The target was the bacterial addiction module toxin RelE.

Target sequence: MGRSNQKHNDAGKSLKEWNRIVKQAVWSLPQDILQDFPRAKILNGERARFTIKGNSYRLVAKINFRDQVVEVRVVGTHAEYDRIDALTI

Starting nanobody sequence, numbered sequentially along the chain: QLQLVESGGGLVQAGGSMRLSCAASGSISNYVMGWHRQAPGKQRELVAAIIFEFTFYDDSVKGRFTISRDNTKNTVYLQMNSLKVEDTAVYYCAREYLILGGSSYYWGQGTQVTVSS

Predicted structure:
Amino acid sequence: MGRSNQKHNDAGKSLKEWNRIVKQAVWSLPQDILQDFPRAKILNGERARFTIKGNSYRLVAKINFRDQVVEVRVVGTHAEYDRIDALTI
Amino acid sequence: QLQLVESGGGLVQAGGSMRLSCAASGSISNYVMGWHRQAPGKQRELVAAIIFEFTFYDDSVKGRFTISRDNTKNTVYLQMNSLKVEDTAVYYCAREYLILGGSSYYWGQGTQVTVSS
């Protein structure tokens, strides 16, 4: 994944908003994510893909619903995302 | 457990520069790392944050401060340029552990930055 935020300076506000929504979320099951993020894609029982700033960026998170822990696994442009395996990263 | 140790603070004249460092005893690579500050009688406020390659800055420091990280050294930096008296505060390094319905923070003990006119 690239390391230059200067090329992606327009994502910071949307990531802050994503973070805010997650910190207020009440999710017990993967499908509950869609209540707050209707355009998210549930990848499996512990992973979801989110869109950030419209379709400009993808964020993959791993969610432990029992422990209520969220780990961001990757954030990247659409092109950068197409080069990764979202199920394993 | 996780320890965060800030360094690099001190006294500096207005218009000057200073670089703060935050050494972590464990990994920082998948976490939101941030610099917060607290002036006397004020609430602690977020100054800058970084996750992977993405950064956020409070409007009051945008263009003057730069957050960066070195994941191999588990260290976060804050480069502060064009310092103003209003930047005087205790600066805290933080690691956010993101939790549904909230978050948990690990805080350093802070380092004093004093900007004199």

All structures and binding outcomes described here were predicted computationally, and none was measured.

The first variant, F54→Y/G101→I, was a far poorer predicted binder than the starting nanobody, which remained the reference, the best design so far and the basis for the next variant. In CDR2, F54 had nestled among target residues H8, A11, L15, Y57 and V75, while G101 in CDR3 had formed backbone hydrogen bonds with target V22, K23 and A25. The variant could not be placed reliably on RelE. A hydroxyl in a largely nonpolar pocket or a branched side chain in a close-fitting loop could each have been responsible.

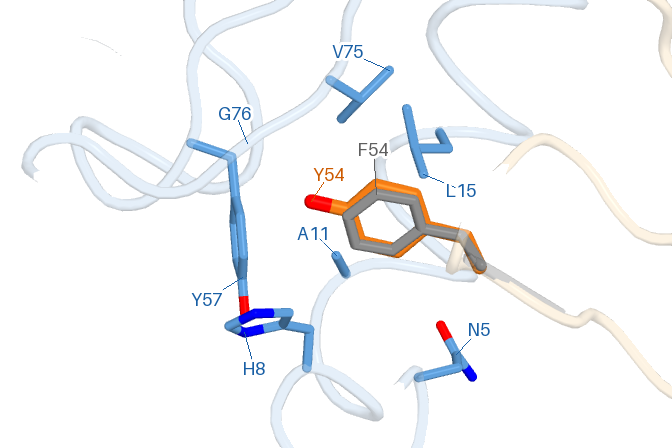
F54→Y overlaid on the reference pose near target H8, L15, Y57 and V75, with the old side chain gray, the new one orange and target residues blue. Each close-up shows one of several predicted models, with close polar atoms joined by dashes; the text follows the consensus of the predictions, so the two can differ.

F54→N, made alone, was predicted to weaken binding greatly. It replaced the ring that had lain against target L15, Y57 and V75 with a short polar amide, and no dependable binding geometry emerged. With no other mutation to share the blame, the result suggested that this pocket needed a large hydrophobic occupant.

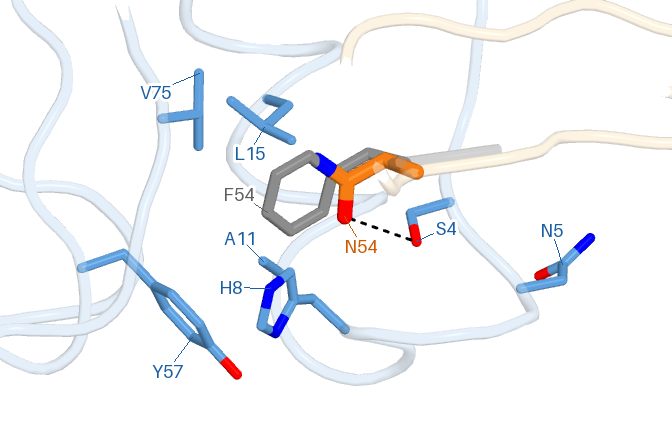
F54→N among target H8, A11, L15, Y57 and V75.

With L98→F/G102→D in CDR3, the modelled interface deteriorated sharply. Binder L98 had fitted between target W18, V22, K23 and V70 while pairing its backbone with V70, and G102 had hydrogen-bonded to the backbone of target K23. The new contacts were uncertain. Phenylalanine may have been too bulky for the leucine's niche, or aspartate may have disturbed the loop.

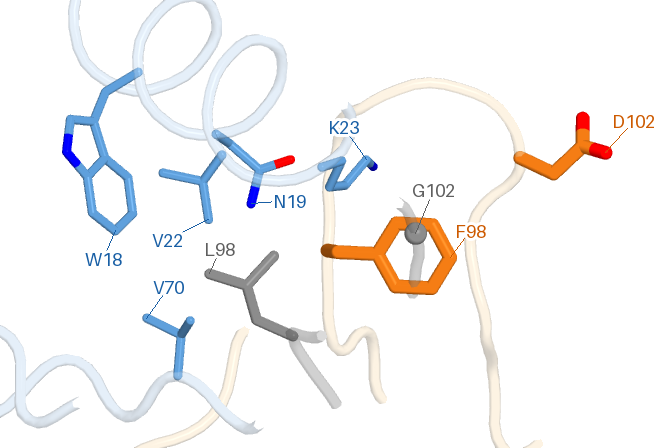
L98→F/G102→D superimposed on the reference pose beside target W18, V22, K23 and V70.

F52→W/Y105→Q underperformed badly in silico. F52 of CDR2 had rested along the target strand from V72 to V75, whereas Y105 of CDR3 had only grazed target K23. That difference made the enlarged ring at position 52 the likelier cause, although the mutations were not separated and the variant had no trustworthy placement.

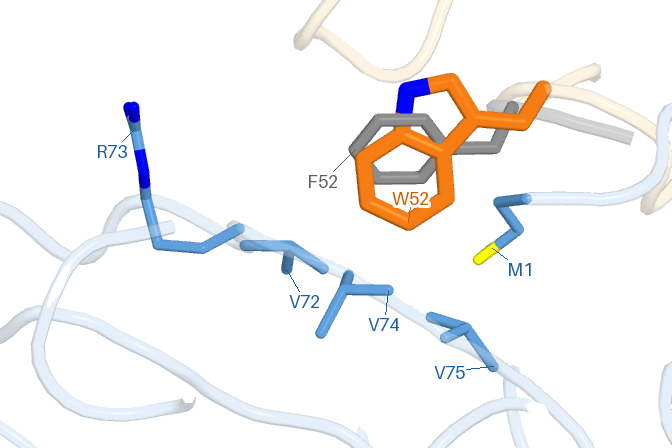
F52→W laid onto the reference pose along target V72, R73, V74 and V75.

N30→L/G102→N was computed to be highly unfavorable. N30 in CDR1 had made only glancing contact with target V72 and R73, while binder G102 had been bonded to the main chain of target K23. The resulting complex was too uncertain to interpret, and the old contacts did not reveal which mutation did the damage.

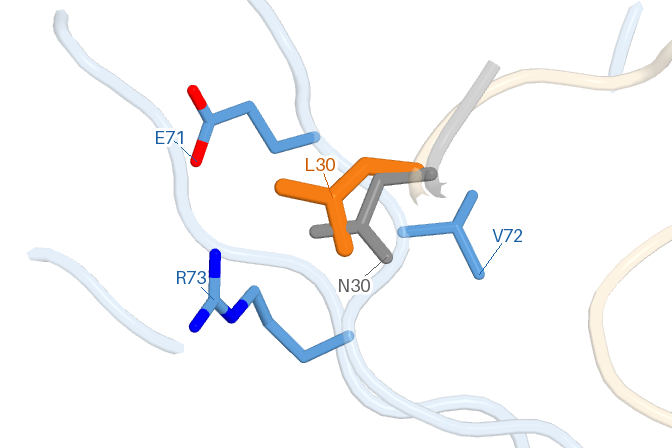
N30→L next to target E71, V72 and R73.

The CDR3 pair E96→V/Y97→F gave a much poorer predicted binder. E96 had formed a salt bridge with target K23, and Y97 had leaned on target V69. Valine cannot pair with a lysine's charge, whereas phenylalanine keeps the ring of tyrosine, so the lost salt bridge was the more plausible explanation. No reliable structure of the variant was available to confirm this.

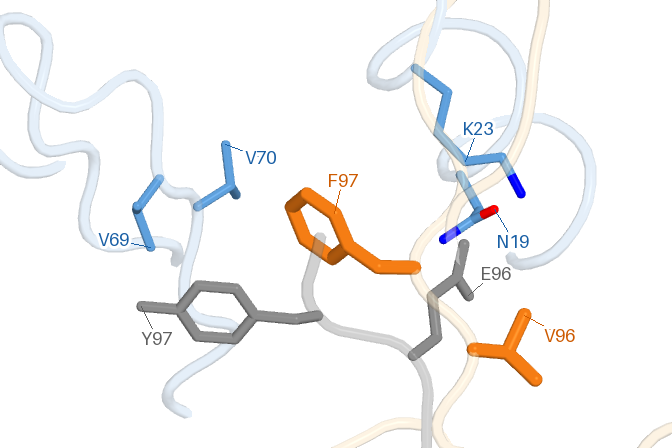
E96→V/Y97→F overlaid on the reference pose with target N19, K23, V69 and V70.

F52→Y/E53→R was predicted to weaken binding. In the reference, F52 had covered the valine-rich target strand at V72 to V75, and its CDR2 neighbor E53 had touched target G2. Where the new side chains settled was unclear. The added hydroxyl may have suited that greasy surface poorly, but the charge reversal could equally have contributed.

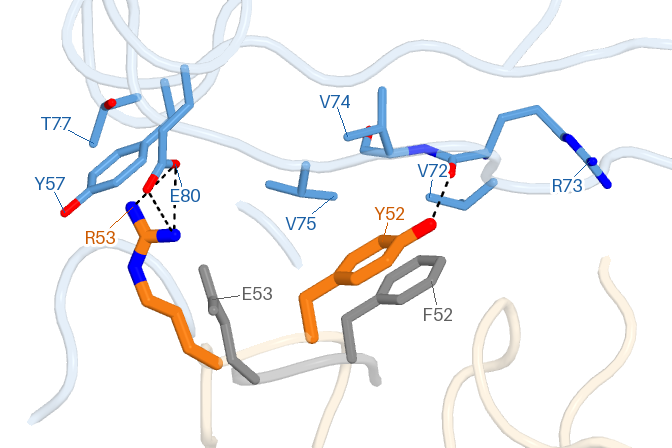
F52→Y/E53→R near target Y57, V72 to V75 and E80.

The modelled interface deteriorated with F54→H/G101→E. Histidine offered a smaller, more polar ring to the pocket around target L15 and V75, and glutamate added bulk and charge where the binder's backbone had met target V22, K23 and A25. Either could have explained the result, though the variant's own contacts could not be established.

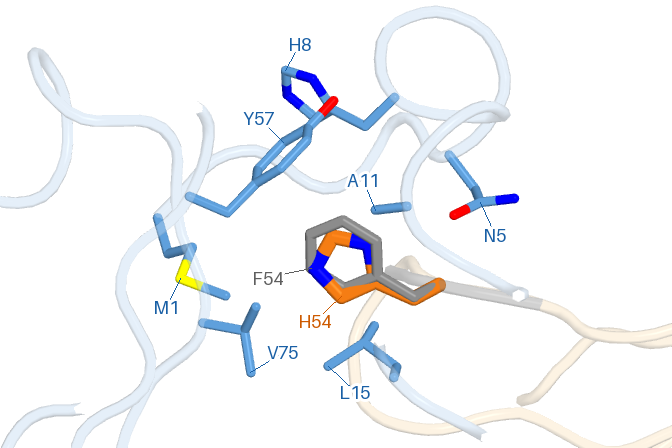
F54→H superimposed on the reference pose among target H8, A11, L15, Y57 and V75.

L100→I in CDR3 was predicted to strengthen binding greatly, and this variant became the reference. Leucine had contacted target W27, Q68 and V70. Isoleucine kept W27 and Q68, including the backbone hydrogen bond to Q68, and exchanged V70 for A25, I63 and F65. Since the two side chains are isomers, the gain probably came from shape, with branching nearer the backbone fitting this hydrophobic patch better. Elsewhere, binder F56 gained contact with target K13, and binder G101 lost its backbone bond to target K23.

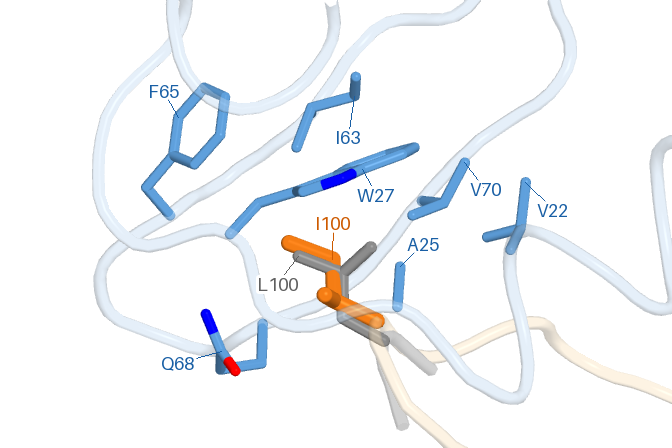
L100→I surrounded by target A25, W27, I63, F65, Q68 and V70.

I51→V/T55→S, both in CDR2, underperformed the new reference in silico. I51 had pressed against target V72, but the shorter valine merely brushed target L15. T55 had lightly touched target K7, N9 and G12, and serine made no persistent contact. Binder F52 also lost target R73, and binder F54 lost target Y57 and V75, suggesting that trimming these side chains loosened the seating of the whole loop.

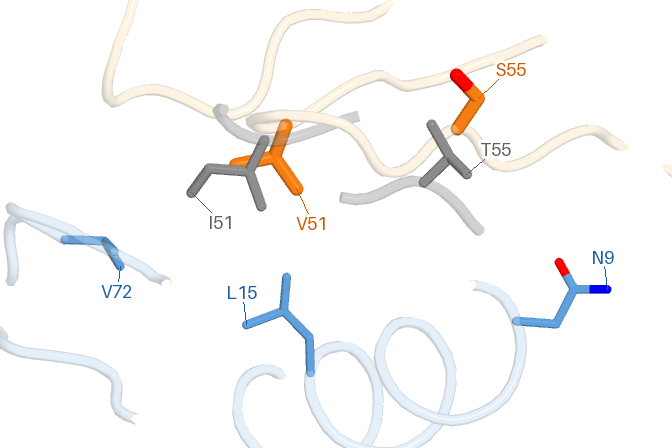
I51→V/T55→S with target N9, L15 and V72.

With I99→Y/G102→A in CDR3, the modelled interface improved, and both mutations joined I100 in the reference. I99 had contacted target Q68, and tyrosine extended that contact to target V69. A102 preserved the backbone hydrogen bond to target K23, so glycine was not essential there. Broader coverage of the strand by the aromatic ring was a reasonable explanation, but neither mutation was tested alone.

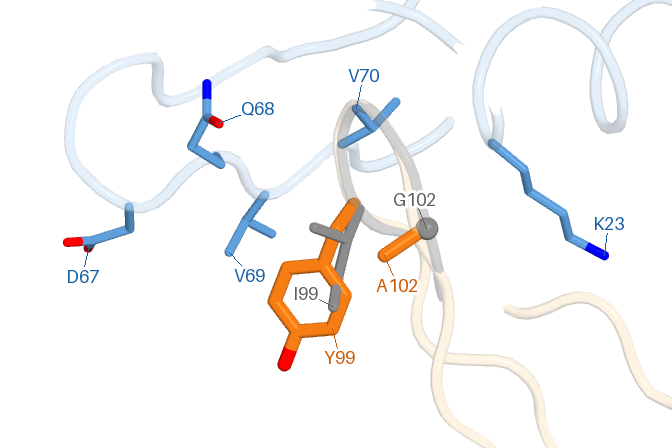
I99→Y/G102→A beside target K23, Q68 and V69.

F56→Y/G101→F was computed to be strongly unfavorable. F56 in CDR2 had lain against the target helix at G12, K13 and K16, and binder G101 had been bonded to the backbone of target V22 and A25. The variant found no well-defined position. A phenyl ring may have been hard to accommodate where the main chains approached so closely, although a cost from the hydroxyl at position 56 could not be excluded.

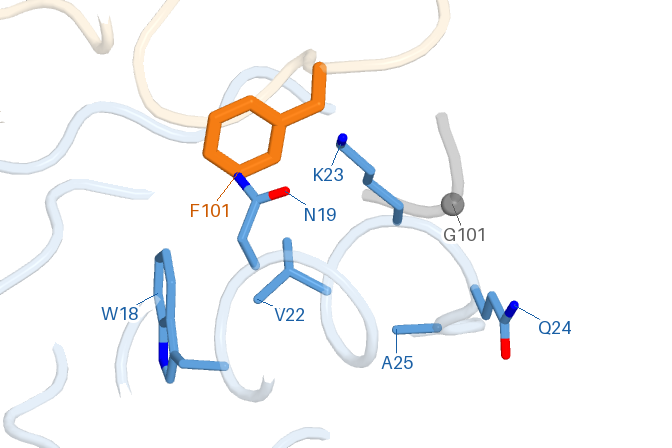
G101→F laid onto the reference pose near target V22, K23, Q24 and A25.

F52→V/I100→L produced a far poorer predicted binder. Valine removed the ring that had spanned target V72 to V75, and leucine replaced the isoleucine that had contacted target A25, V26, W27, I63, F65 and Q68. Reversing the earlier gain probably accounted for part of the loss. However, the starting nanobody had adopted a defined pose with L100 and this variant did not, which cast suspicion on V52 as well.

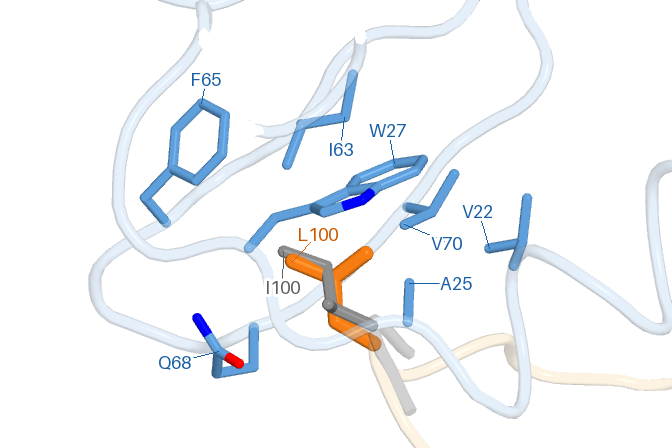
I100→L among target A25, W27, I63, F65 and Q68.

F54→Q/G101→A underperformed by a wide margin in silico. Glutamine put a polar amide in place of the ring held by target H8, A11, L15, Y57 and V75, while alanine added a methyl group beside the backbone bonds to target V22 and A25. No credible arrangement of the complex resulted. Given the effect of F54→N, glutamine alone might have sufficed, so the cost of alanine remained unknown.

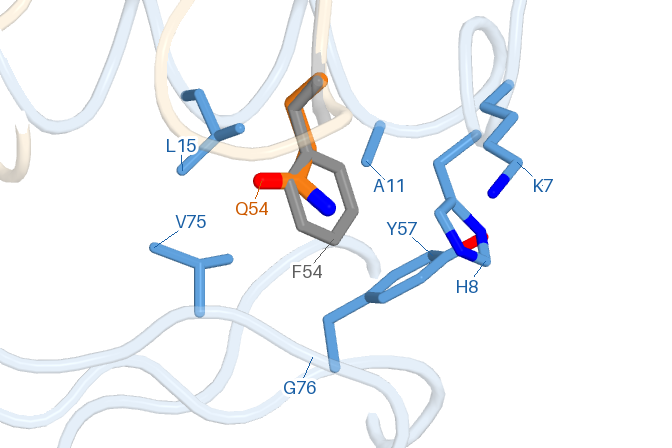
F54→Q overlaid on the reference pose with target H8, A11, L15, Y57 and V75.

The single mutation S103→F was predicted to weaken binding severely. This CDR3 serine had sat against target K23, and the phenylalanine variant could not be positioned with any certainty. Because binder E96, L98 and residue 102 had also gathered around that lysine, a large ring may have crowded a closely fitted part of the interface.

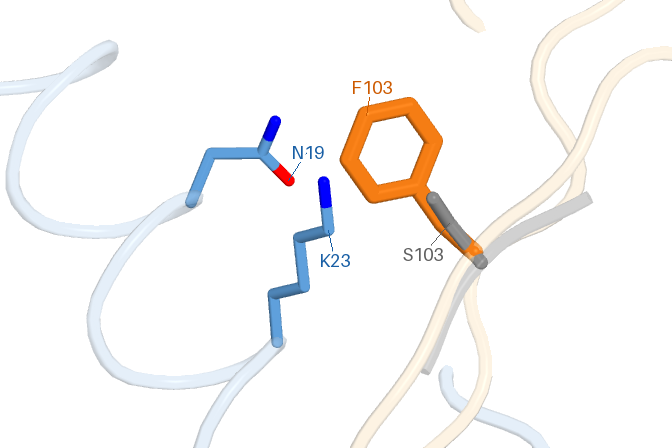
S103→F next to target N19 and K23.

I51→W/A102→G outperformed the reference in silico and replaced it. Whereas I51 had reached only target V72, tryptophan also engaged L15, W18 and N19, bridging the target's strand and helix. The restored G102 kept the backbone bond to target K23. Binder F56 lost target K13 and binder Y99 lost target Q68, but the large indole plausibly compensated by filling space that smaller side chains had left open. Its contribution was not separated from that of the glycine.

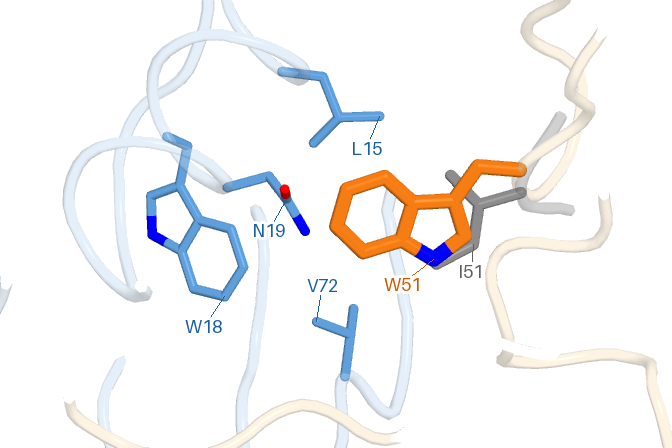
I51→W among target L15, W18, N19 and V72.

This last variant was the best overall and a far better predicted binder than the starting nanobody. It carried the net mutations I51→W/I99→Y/L100→I, and its interface was modelled with confidence.

Final nanobody sequence: QLQLVESGGGLVQAGGSMRLSCAASGSISNYVMGWHRQAPGKQRELVAAIWFEFTFYDDSVKGRFTISRDNTKNTVYLQMNSLKVEDTAVYYCAREYLYIGGSSYYWGQGTQVTVSS

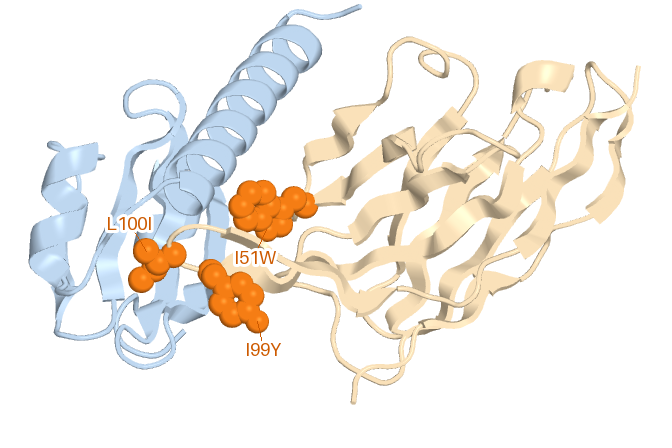
The whole final complex, with the target pale blue, the binder pale orange and side chains that differ from the start shown as orange spheres.

Taken together, the predictions favored a binder that covered RelE's helix and strand surfaces with well-fitted hydrophobic side chains. In CDR2, that meant tryptophan at 51 between target L15, W18 and V72, phenylalanine at 52 along the strand, and phenylalanine at 54 in the pocket by target L15, Y57 and V75, with F56 against the helix. In CDR3, it meant leucine at 98, tyrosine at 99 and especially isoleucine at 100 against target W27, I63 and F65, the only gain traced to a single mutation.

The favored designs also kept backbone hydrogen bonds from binder positions 98, 100, 101 and 102, an acidic residue at 96 facing target K23, and a run of small residues: glycine at 101, glycine or alanine at 102, and serine at 103. The predictions argued most directly against a small polar residue at 54, leucine at 100 and a bulky ring at 103. Less certainly, because the mutations came in pairs, they disfavored shrinking residue 51, replacing F52 or G101, enlarging L98 and removing the charge at 96.